Q: A glutamate sits beside a leucine in a short helical turn of our target, a Bacteroidota glyoxalase.

Target sequence: MIKGLFETHIEVSNMEEAIAFYSNILNLELAHIDHPRRIAFLWLTPAKKAMLGLWEKPSPIQKRHFAFQCDLEFIRDSAVSWLEKNDLKPYNFLNNGSAEPMVFAWMPAIAIYFDDPDGNSLEFISMLEGQGLPELGVINYVDWLKITETIQKPT

Starting nanobody: QVQLVESGGGLVQAGGSLKVSCAASGRTSSLAFMAWFRQAPGKEREFVSGITRRGRTIYADSVKGRFTISRDNTKNTVSLQMDSLKPEDTAVYYCAAIERGRGSLSAPENYDYWGQGTQVTVSS

Folding the sequences together gives this model.
């Protein structure tokens, strides 16, 4: 039966510009360009486990959302500054004027958002240890740790 | 929709103990998190302790080890047992509750319901 999501597409308005963003800035590996269909395929990490397709379409494109699985330590410690250093604008789910990564208590997972050049909504996400607490909605990571008494892993 | 009523405040000597309680009525099944805040004269309202519907607890650093929060979902009450009280614990203690978290659990502006408070005075 189904073992996972292997491939999906998003629309981009300029394939060369999108390849530069996803390959050079986000460091995804370019696998293949289908010039007749105007699709660039990139491997997600690790290679050959999943793909993202960048499908060139005339403006305005139909915006999509998707999330990249990342290490907890990256999202917790580095992602906001990394996004800002790359001239990207991080935001959280609450849209509360802060770029602080937030916890979806029901999963549970920590996440932060940013947009690609065409306004597709991207997300860095990592699952957290412990039982989900769906009644808590979306809370700060510090409060999540206090509620669960989870010791932060060094890795 | 939800009403919170505190009780159990009073005057106590430093080193003593006191228990405050909060009775919730109305749509109490919707309350995901209940908390105690306190406010001393001339100071901002500060988080003391909170408890989820499933019994998970948080304590402010200043009270950890001295205060114990508990919740009885069948009686719709939340209690705060305060031991080893200090004059610095003197404040009005407020019960507060939220239906769904939306940011910091220690931020008073994120709470949906508030009681009127009960005075706790710790004499030196």
């Amino acid at each position: 039966m189904i073992k996972g999501l292997f491939e999906t597409h998003i629309e981009v308005s300029n394939m060369e510009e999108a390849i530069a963003f996803y390959s050079n800035i986000l460091n995804l590996e370019l696998a293949h360009i289908d010039h007749p269909r105007r699709i660039a395929f990139l491997w997600l990490t690790p290679a050959k486990k999943a793909m993202l397709g960048l499908w060139e379409k005339p403006s305005p494109i139909q915006k999509r959302h998707f999330a990249f699985q990342c290490d907890l330590e990256f999202i917790r410690d580095s992602a906001v500054s990394w996004l800002e250093k790359n001239d990207l604008k991080p935001y959280n789910f609450l849209n509360n004027g802060s770029a602080e990564p937030m916890v979806f208590a029901w999963m549970p997972a920590i996440a932060i958002y940013f947009d690609d050049p065409d306004g597709n909504s991207l997300e860095f996400i990592s699952m957290l240890e412990g039982q989900g607490l769906p009644e808590l909605g979306v809370i700060n990571y510090v409060d999540w740790l206090k509620i669960t008494e989870t010791i932060q892993k060094p890795t | 929709q939800v009403q919170l009523v505190e009780s159990g405040g009073g005057l106590v000597q430093a080193g003593g103990s006191l228990k405050v309680s909060c009775a919730a009525s109305g749509r109490t099944s919707s309350l995901a998190f209940m908390a105690w805040f306190r406010q001393a004269p001339g100071k901002e309202r500060e988080f003391v302790s909170g408890i989820t519907r499933r019994g998970r607890t948080i304590y402010a650093d200043s009270v950890k080890g001295r205060f114990t929060i508990s919740r009885d979902n069948t009686k719709n009450t939340v209690s705060l047992q305060m031991d080893s009280l200090k004059p610095e614990d003197t404040a009005v203690y407020y019960c507060a509750a939220i239906e769904r978290g939306r940011g910091s659990l220690s931020a008073p502006e994120n709470y949906d319901y508030w009681g009127q408070g009960t005075q706790v005075t710790v004499s030196s």

How should I read what follows?

A: Every structure, gain, loss or tie is a computed estimate, not a measurement. Numbering runs sequentially along each chain. Swapped residues are the binder's, and the residues they touch are the target's.

Q: The first step is R54K/R56Y/I58L in CDR2. R54 hydrogen-bonds to Q131 and touches L133, R56 meets I147, and I58 meets K146 and I147. Upgrade or downgrade?

A: A predicted upgrade, making this the working design. K54 moves to E135, L58 keeps both partners, and binder K64 gains a salt bridge to E149. Y56 spans L133, I147 and I151, a hydrophobic patch that plausibly suits a ring better than a charge.

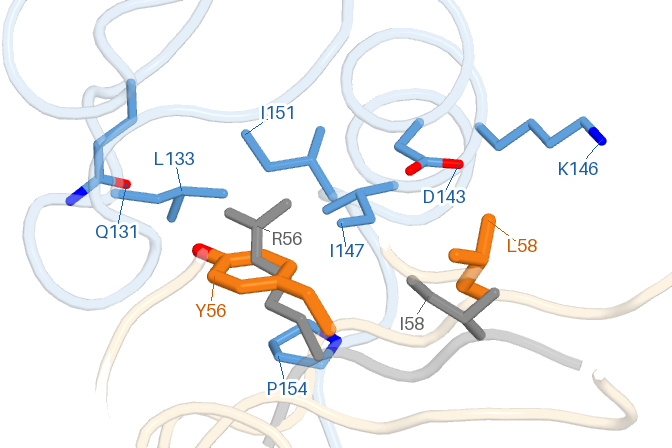
R56Y/I58L near target L133, K146, I147 and I151, with old side chains gray, new ones orange and target residues blue. Each close-up shows one of several predicted models, with close polar atoms joined by dashes; the description keeps to bonds found in a majority of the models.

Q: G55 shares a backbone hydrogen bond with T155, L58 touches K146 and I147, and CDR3's L105 touches I139 and D143. What's the verdict on G55R/L58N/L105I?

A: Very unfavourable, with far weaker predicted binding. No reliable pose emerges. Polar asparagine may suit I147 poorly, and isoleucine's branching may disturb L105's fit.

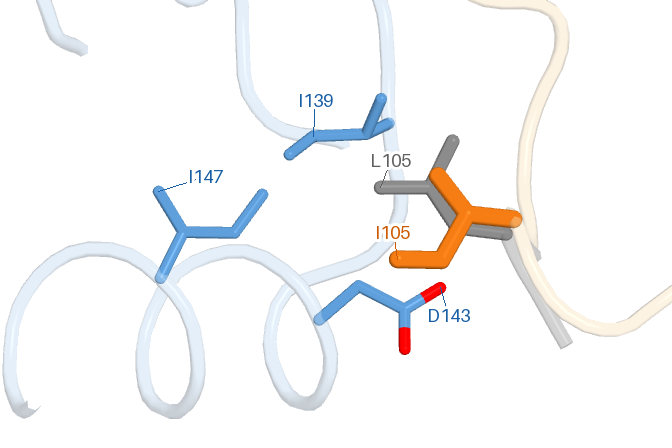
L105I near target I139, D143 and I147.

Q: Is F33N/S104R/L105F likely to be harmful? CDR1's F33 rests on L136, S104 grazes N140 and D143, and L105's backbone hydrogen-bonds to D143.

A: Yes, likely very harmful. The placement becomes uncertain, perhaps because L136 loses hydrophobic cover while CDR3 gains bulk.

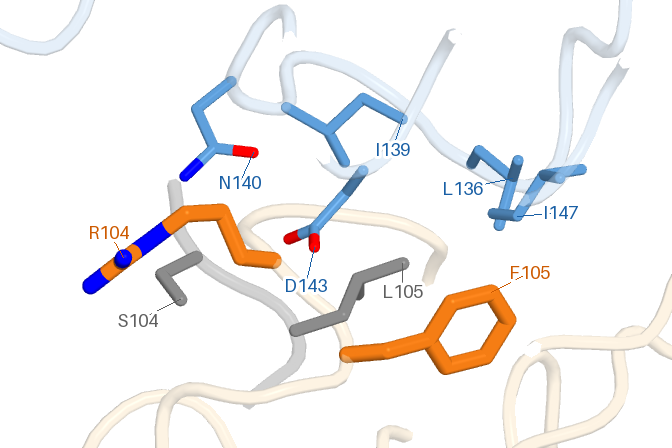
S104R/L105F laid onto the earlier pose, near target I139, N140 and D143.

Q: T57's backbone bonds to T150, and G101's to L136 and V138. What do you expect from F33L/T57Y/G101R/S104T, which also revisits F33 and S104?

A: Likely impaired binding. Y57 touches T150, T104 bonds to N140, and R101 reaches E135's backbone. But L33 only skims L136, and binder positions 101 and 102 lose their backbone bonds, which may outweigh the gains.

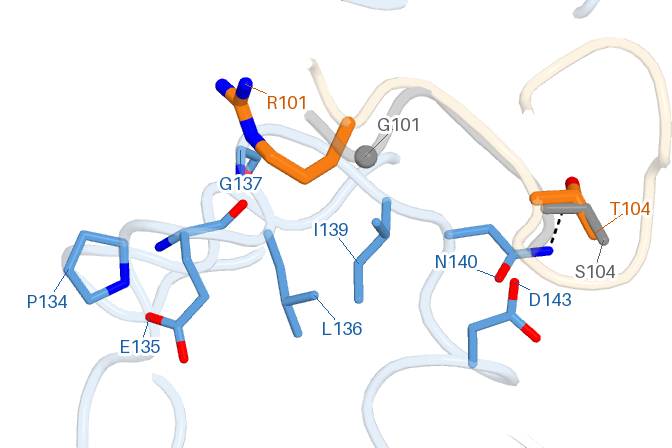
G101R/S104T near target E135, L136, G137 and N140.

Q: Is G55K/S104N/L105P an upgrade? The old residues meet T155, N140 and D143, and I139 and D143, respectively.

A: No, a large predicted downgrade, without a dependable pose. Proline lacks a backbone NH and might disrupt the bond to D143, though its effect isn't isolated.

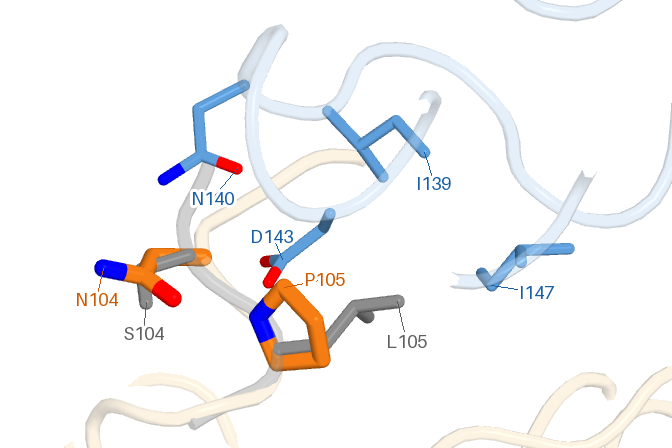
L105P/S104N laid onto the earlier pose, near target I139, N140 and D143.

Q: A32 and K54 touch E135, Y56 covers the hydrophobic patch, and L58 meets K146 and I147. Does A32G/K54R/Y56R/L58I strengthen binding?

A: No, predicted binding weakens. R54 forms a salt bridge with E135, but G32 hardly reaches it, R56 keeps only I147, and I58 only K146. Hydrophobic coverage seems worth more than the added charge pair.

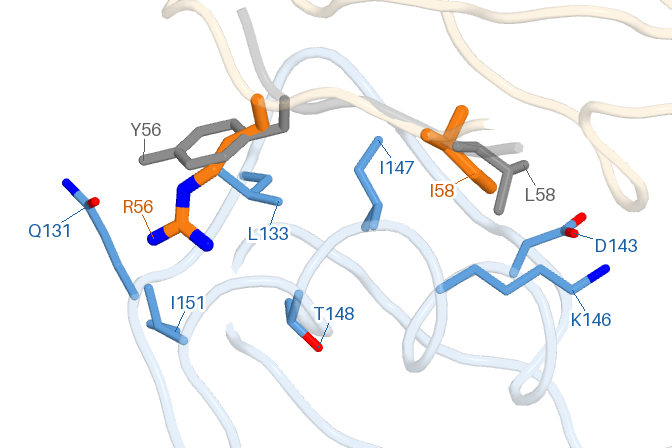
Y56R/L58I near target L133, K146, I147 and I151.

Q: Next is Y56W/E99K/R100H/G101F. Y56 covers its patch, E99 brushes E135, R100 touches G137, and G101 bonds to L136 and V138. Upgrade or downgrade?

A: A steep predicted downgrade. No convincing complex forms; larger rings may crowd both loops.

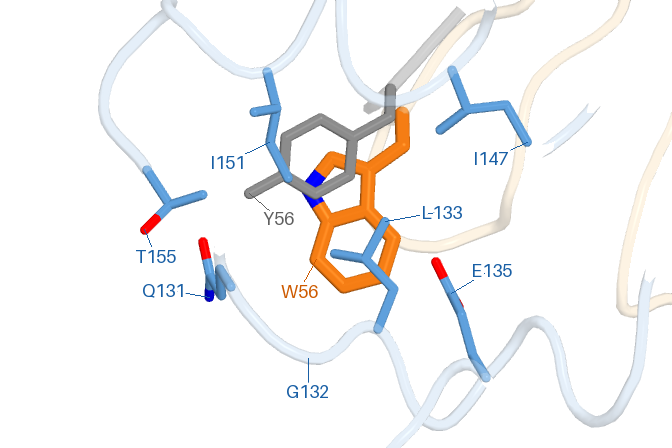
Y56W near target L133, I147 and I151.

Q: What's the verdict on Y56R/L58V/R102F? Y56 and L58 share I147, and R102 pairs backbones with V138.

A: Strongly unfavourable for predicted binding, with no trustworthy pose. Arginine and the shorter valine probably cover the helix around I147 less well.

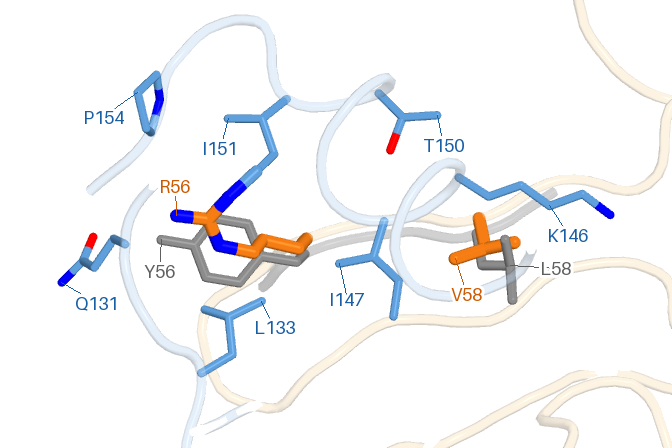
Y56R/L58V near target L133, K146, I147 and I151.

Q: R100 lies against G137, and G101 makes its two backbone bonds. Is R100Q/G101P likely to be harmful?

A: No, likely beneficial, and it becomes the working design. Q100 has no lasting contact, while P101 nestles against E135 and L136 and keeps the V138 bond. Binder T52, R53 and K54 gain hydrogen bonds to E135, although F33's L136 contact and R102's V138 bond drop out. Proline may stiffen the loop in a useful shape.

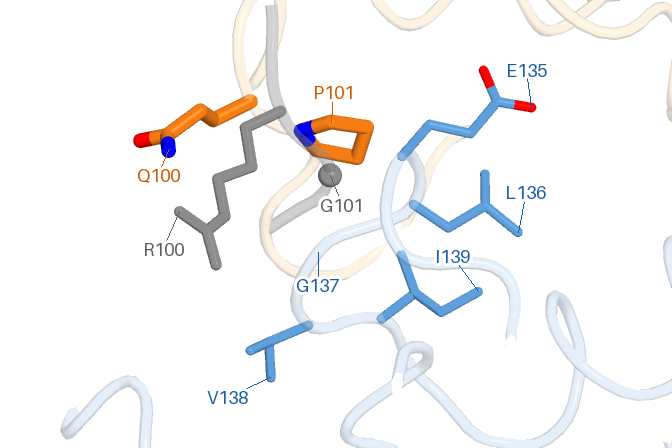
G101P/R100Q near target E135, L136, G137 and V138.

Q: A32 touches E135, T57 grazes K146, I147 and T150, L58 meets K146 and I147, and L105 meets I139 and D143. How should A32Y/T57D/L58F/L105F compare?

A: Binding is likely much impaired. The pose is unresolved, possibly because three new rings overfill the interface.

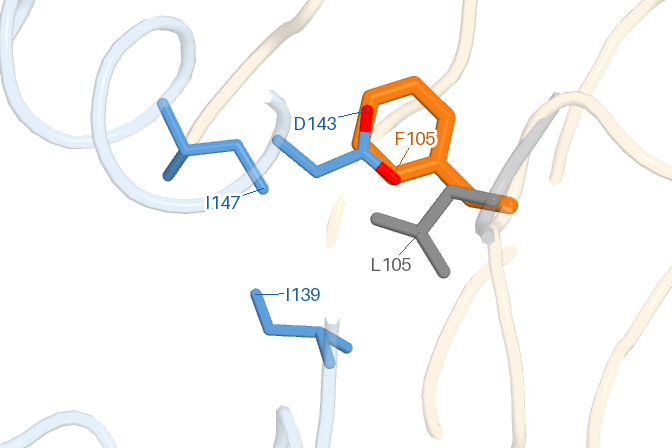
L105F laid onto the earlier pose, near target I139, D143 and I147.

Q: Is A32N/Y59I/N110I/D112Q an upgrade? Of those four, only A32 steadily touches the target, at E135.

A: Yes, a predicted upgrade, and the new working design. N32 still meets E135, and the other three stay out of contact. Binder Q100 now bonds to P134's backbone and touches G137. The effect may be indirect; contacts don't reveal which swap matters.

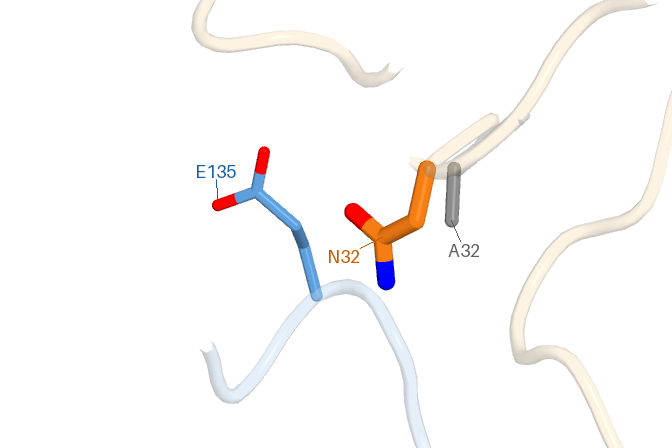
A32N beside target E135.

Q: T57 lightly touches the helix around I147, and G103 pairs backbones with V138. Does T57G/G103L bring stronger binding?

A: No, predicted binding weakens sharply. G57 remains peripheral. L103 reaches L94 and bonds to V138 and N140, but binder Q100 loses its contacts and P101 its V138 bond. The added side chain may displace the loop.

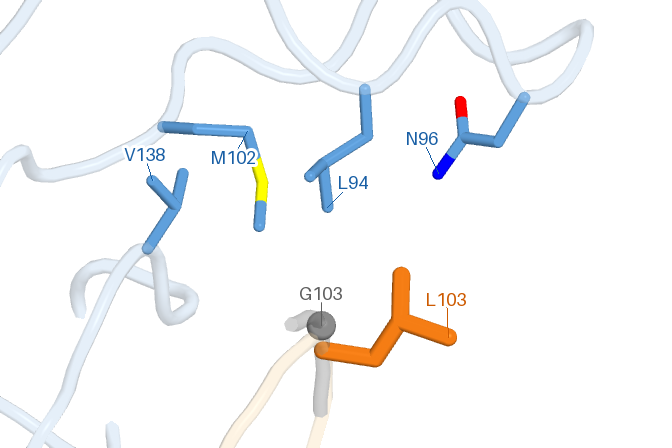
G103L near target L94, M102 and V138.

Q: Y56 now touches L133 and I151, L58 meets K146 and I147, Q100 meets P134 and G137, and P101 meets L136 and V138. Is Y56I/L58M/Q100Y/P101M an upgrade or a downgrade?

A: A major predicted downgrade, with no settled pose. Losing both tyrosine's reach and proline's rigidity could explain it.

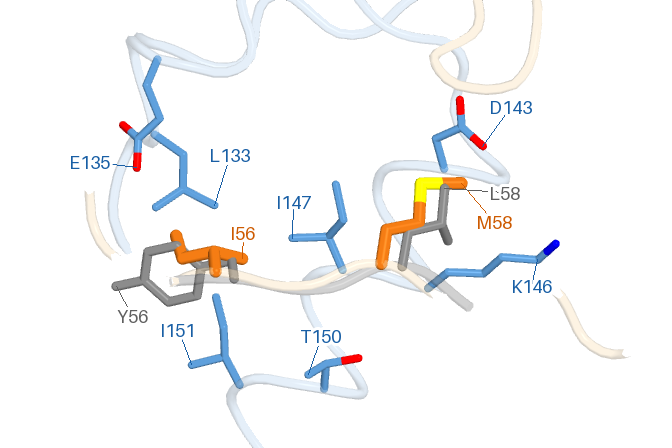
Y56I/L58M near target L133, K146, I147 and I151.

Q: T52 bonds to E135 and touches L136, L58 rests on K146 and I147, and T57 and S104 make only glancing contacts. Your verdict on T52Y/T57H/L58F/S104H?

A: Very unfavourable, with much weaker computed binding. Y52 bonds to L136's backbone and H104 to target E100, while H57 only brushes T150. F58 trades I147 for D143, and binder positions 52 and 54 lose their E135 hydrogen bonds. Bulk probably shifts the fit.

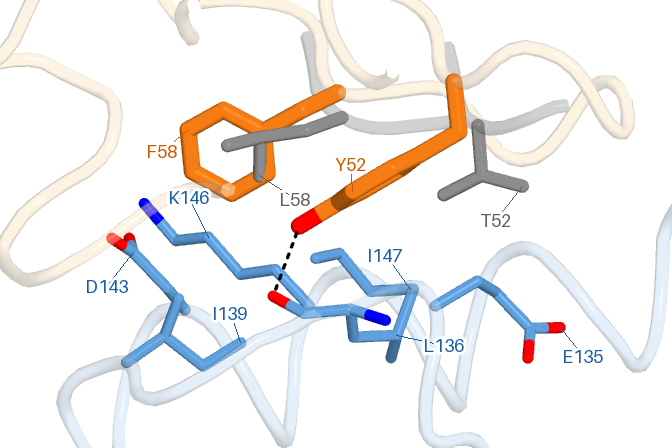
T52Y/L58F near target E135, L136, D143 and K146.

Q: F33 and P101 now both touch L136, Y56 meets L133 and I151, and R102 rests on L94. Is F33Y/Y56I/P101F/R102F likely to be harmful?

A: Yes, likely severely so. No credible placement appears. Tyrosine at 56 and proline at 101 again go together, so neither can be singled out.

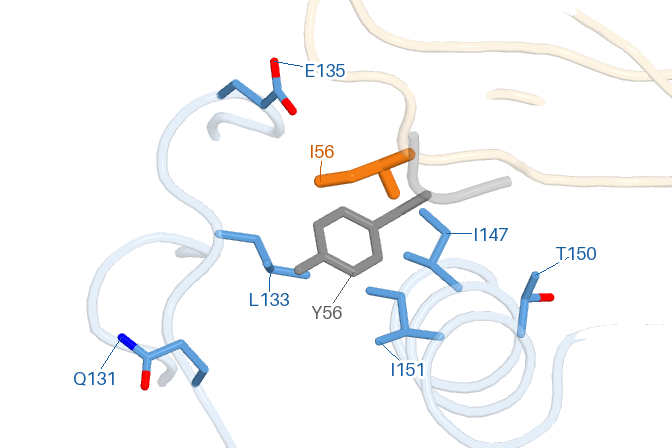
Y56I near target L133, I147 and I151.

Q: N32 touches E135, T52 bonds to it, and P101 holds L136 and V138. What do you expect from N32K/T52Y/P101W?

A: Likely greatly impaired binding. K32 finds no steady partner despite its charge, Y52 again bonds to L136 instead of E135, and W101 touches only G137. Binder Q100 and R102 lose their contacts, suggesting that tryptophan pushes CDR3 out of place.

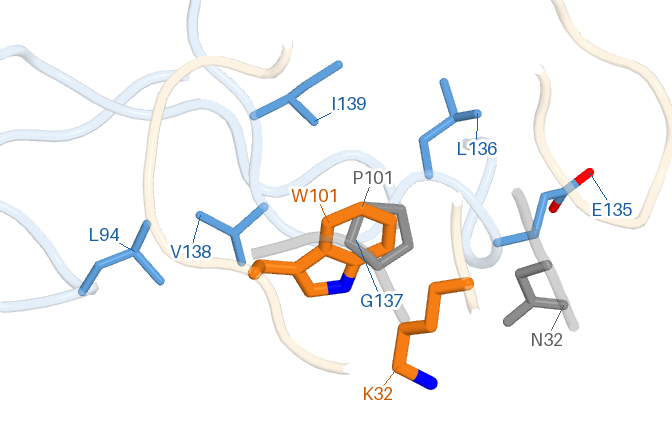
P101W/N32K near target E135, L136, G137 and V138.

Q: Which design comes out best?

A: The one combining R54K/R56Y/I58L, R100Q/G101P and A32N/Y59I/N110I/D112Q. It is predicted to bind far better than the start, with a confidently modelled interface.

Final sequence: QVQLVESGGGLVQAGGSLKVSCAASGRTSSLNFMAWFRQAPGKEREFVSGITRKGYTLIADSVKGRFTISRDNTKNTVSLQMDSLKPEDTAVYYCAAIEQPRGSLSAPEIYQYWGQGTQVTVSS

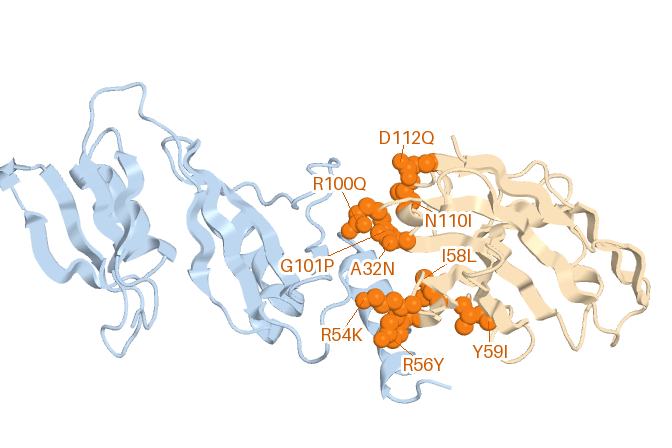
The whole final complex, target pale blue and binder pale orange, with side chains changed from the start as orange spheres.

Q: What does this target want from a binder?

A: The predictions favor surrounding target E135 with binder N32, T52 and K54, including hydrogen bonds from threonine and the lysine backbone, and covering target L136 with F33 and P101. They favor tyrosine at binder 56 over L133 and I151, and leucine at 58 over K146 and I147.

In CDR3, they favor glutamine at 100 reaching target P134, compact P101 and G103 pairing backbones with V138, and L105 against I139 and D143. They disfavor bulk at binder 52, 101 and 103, arginine at 56, and replacing L105. Since swaps always come in groups, each preference remains an inference.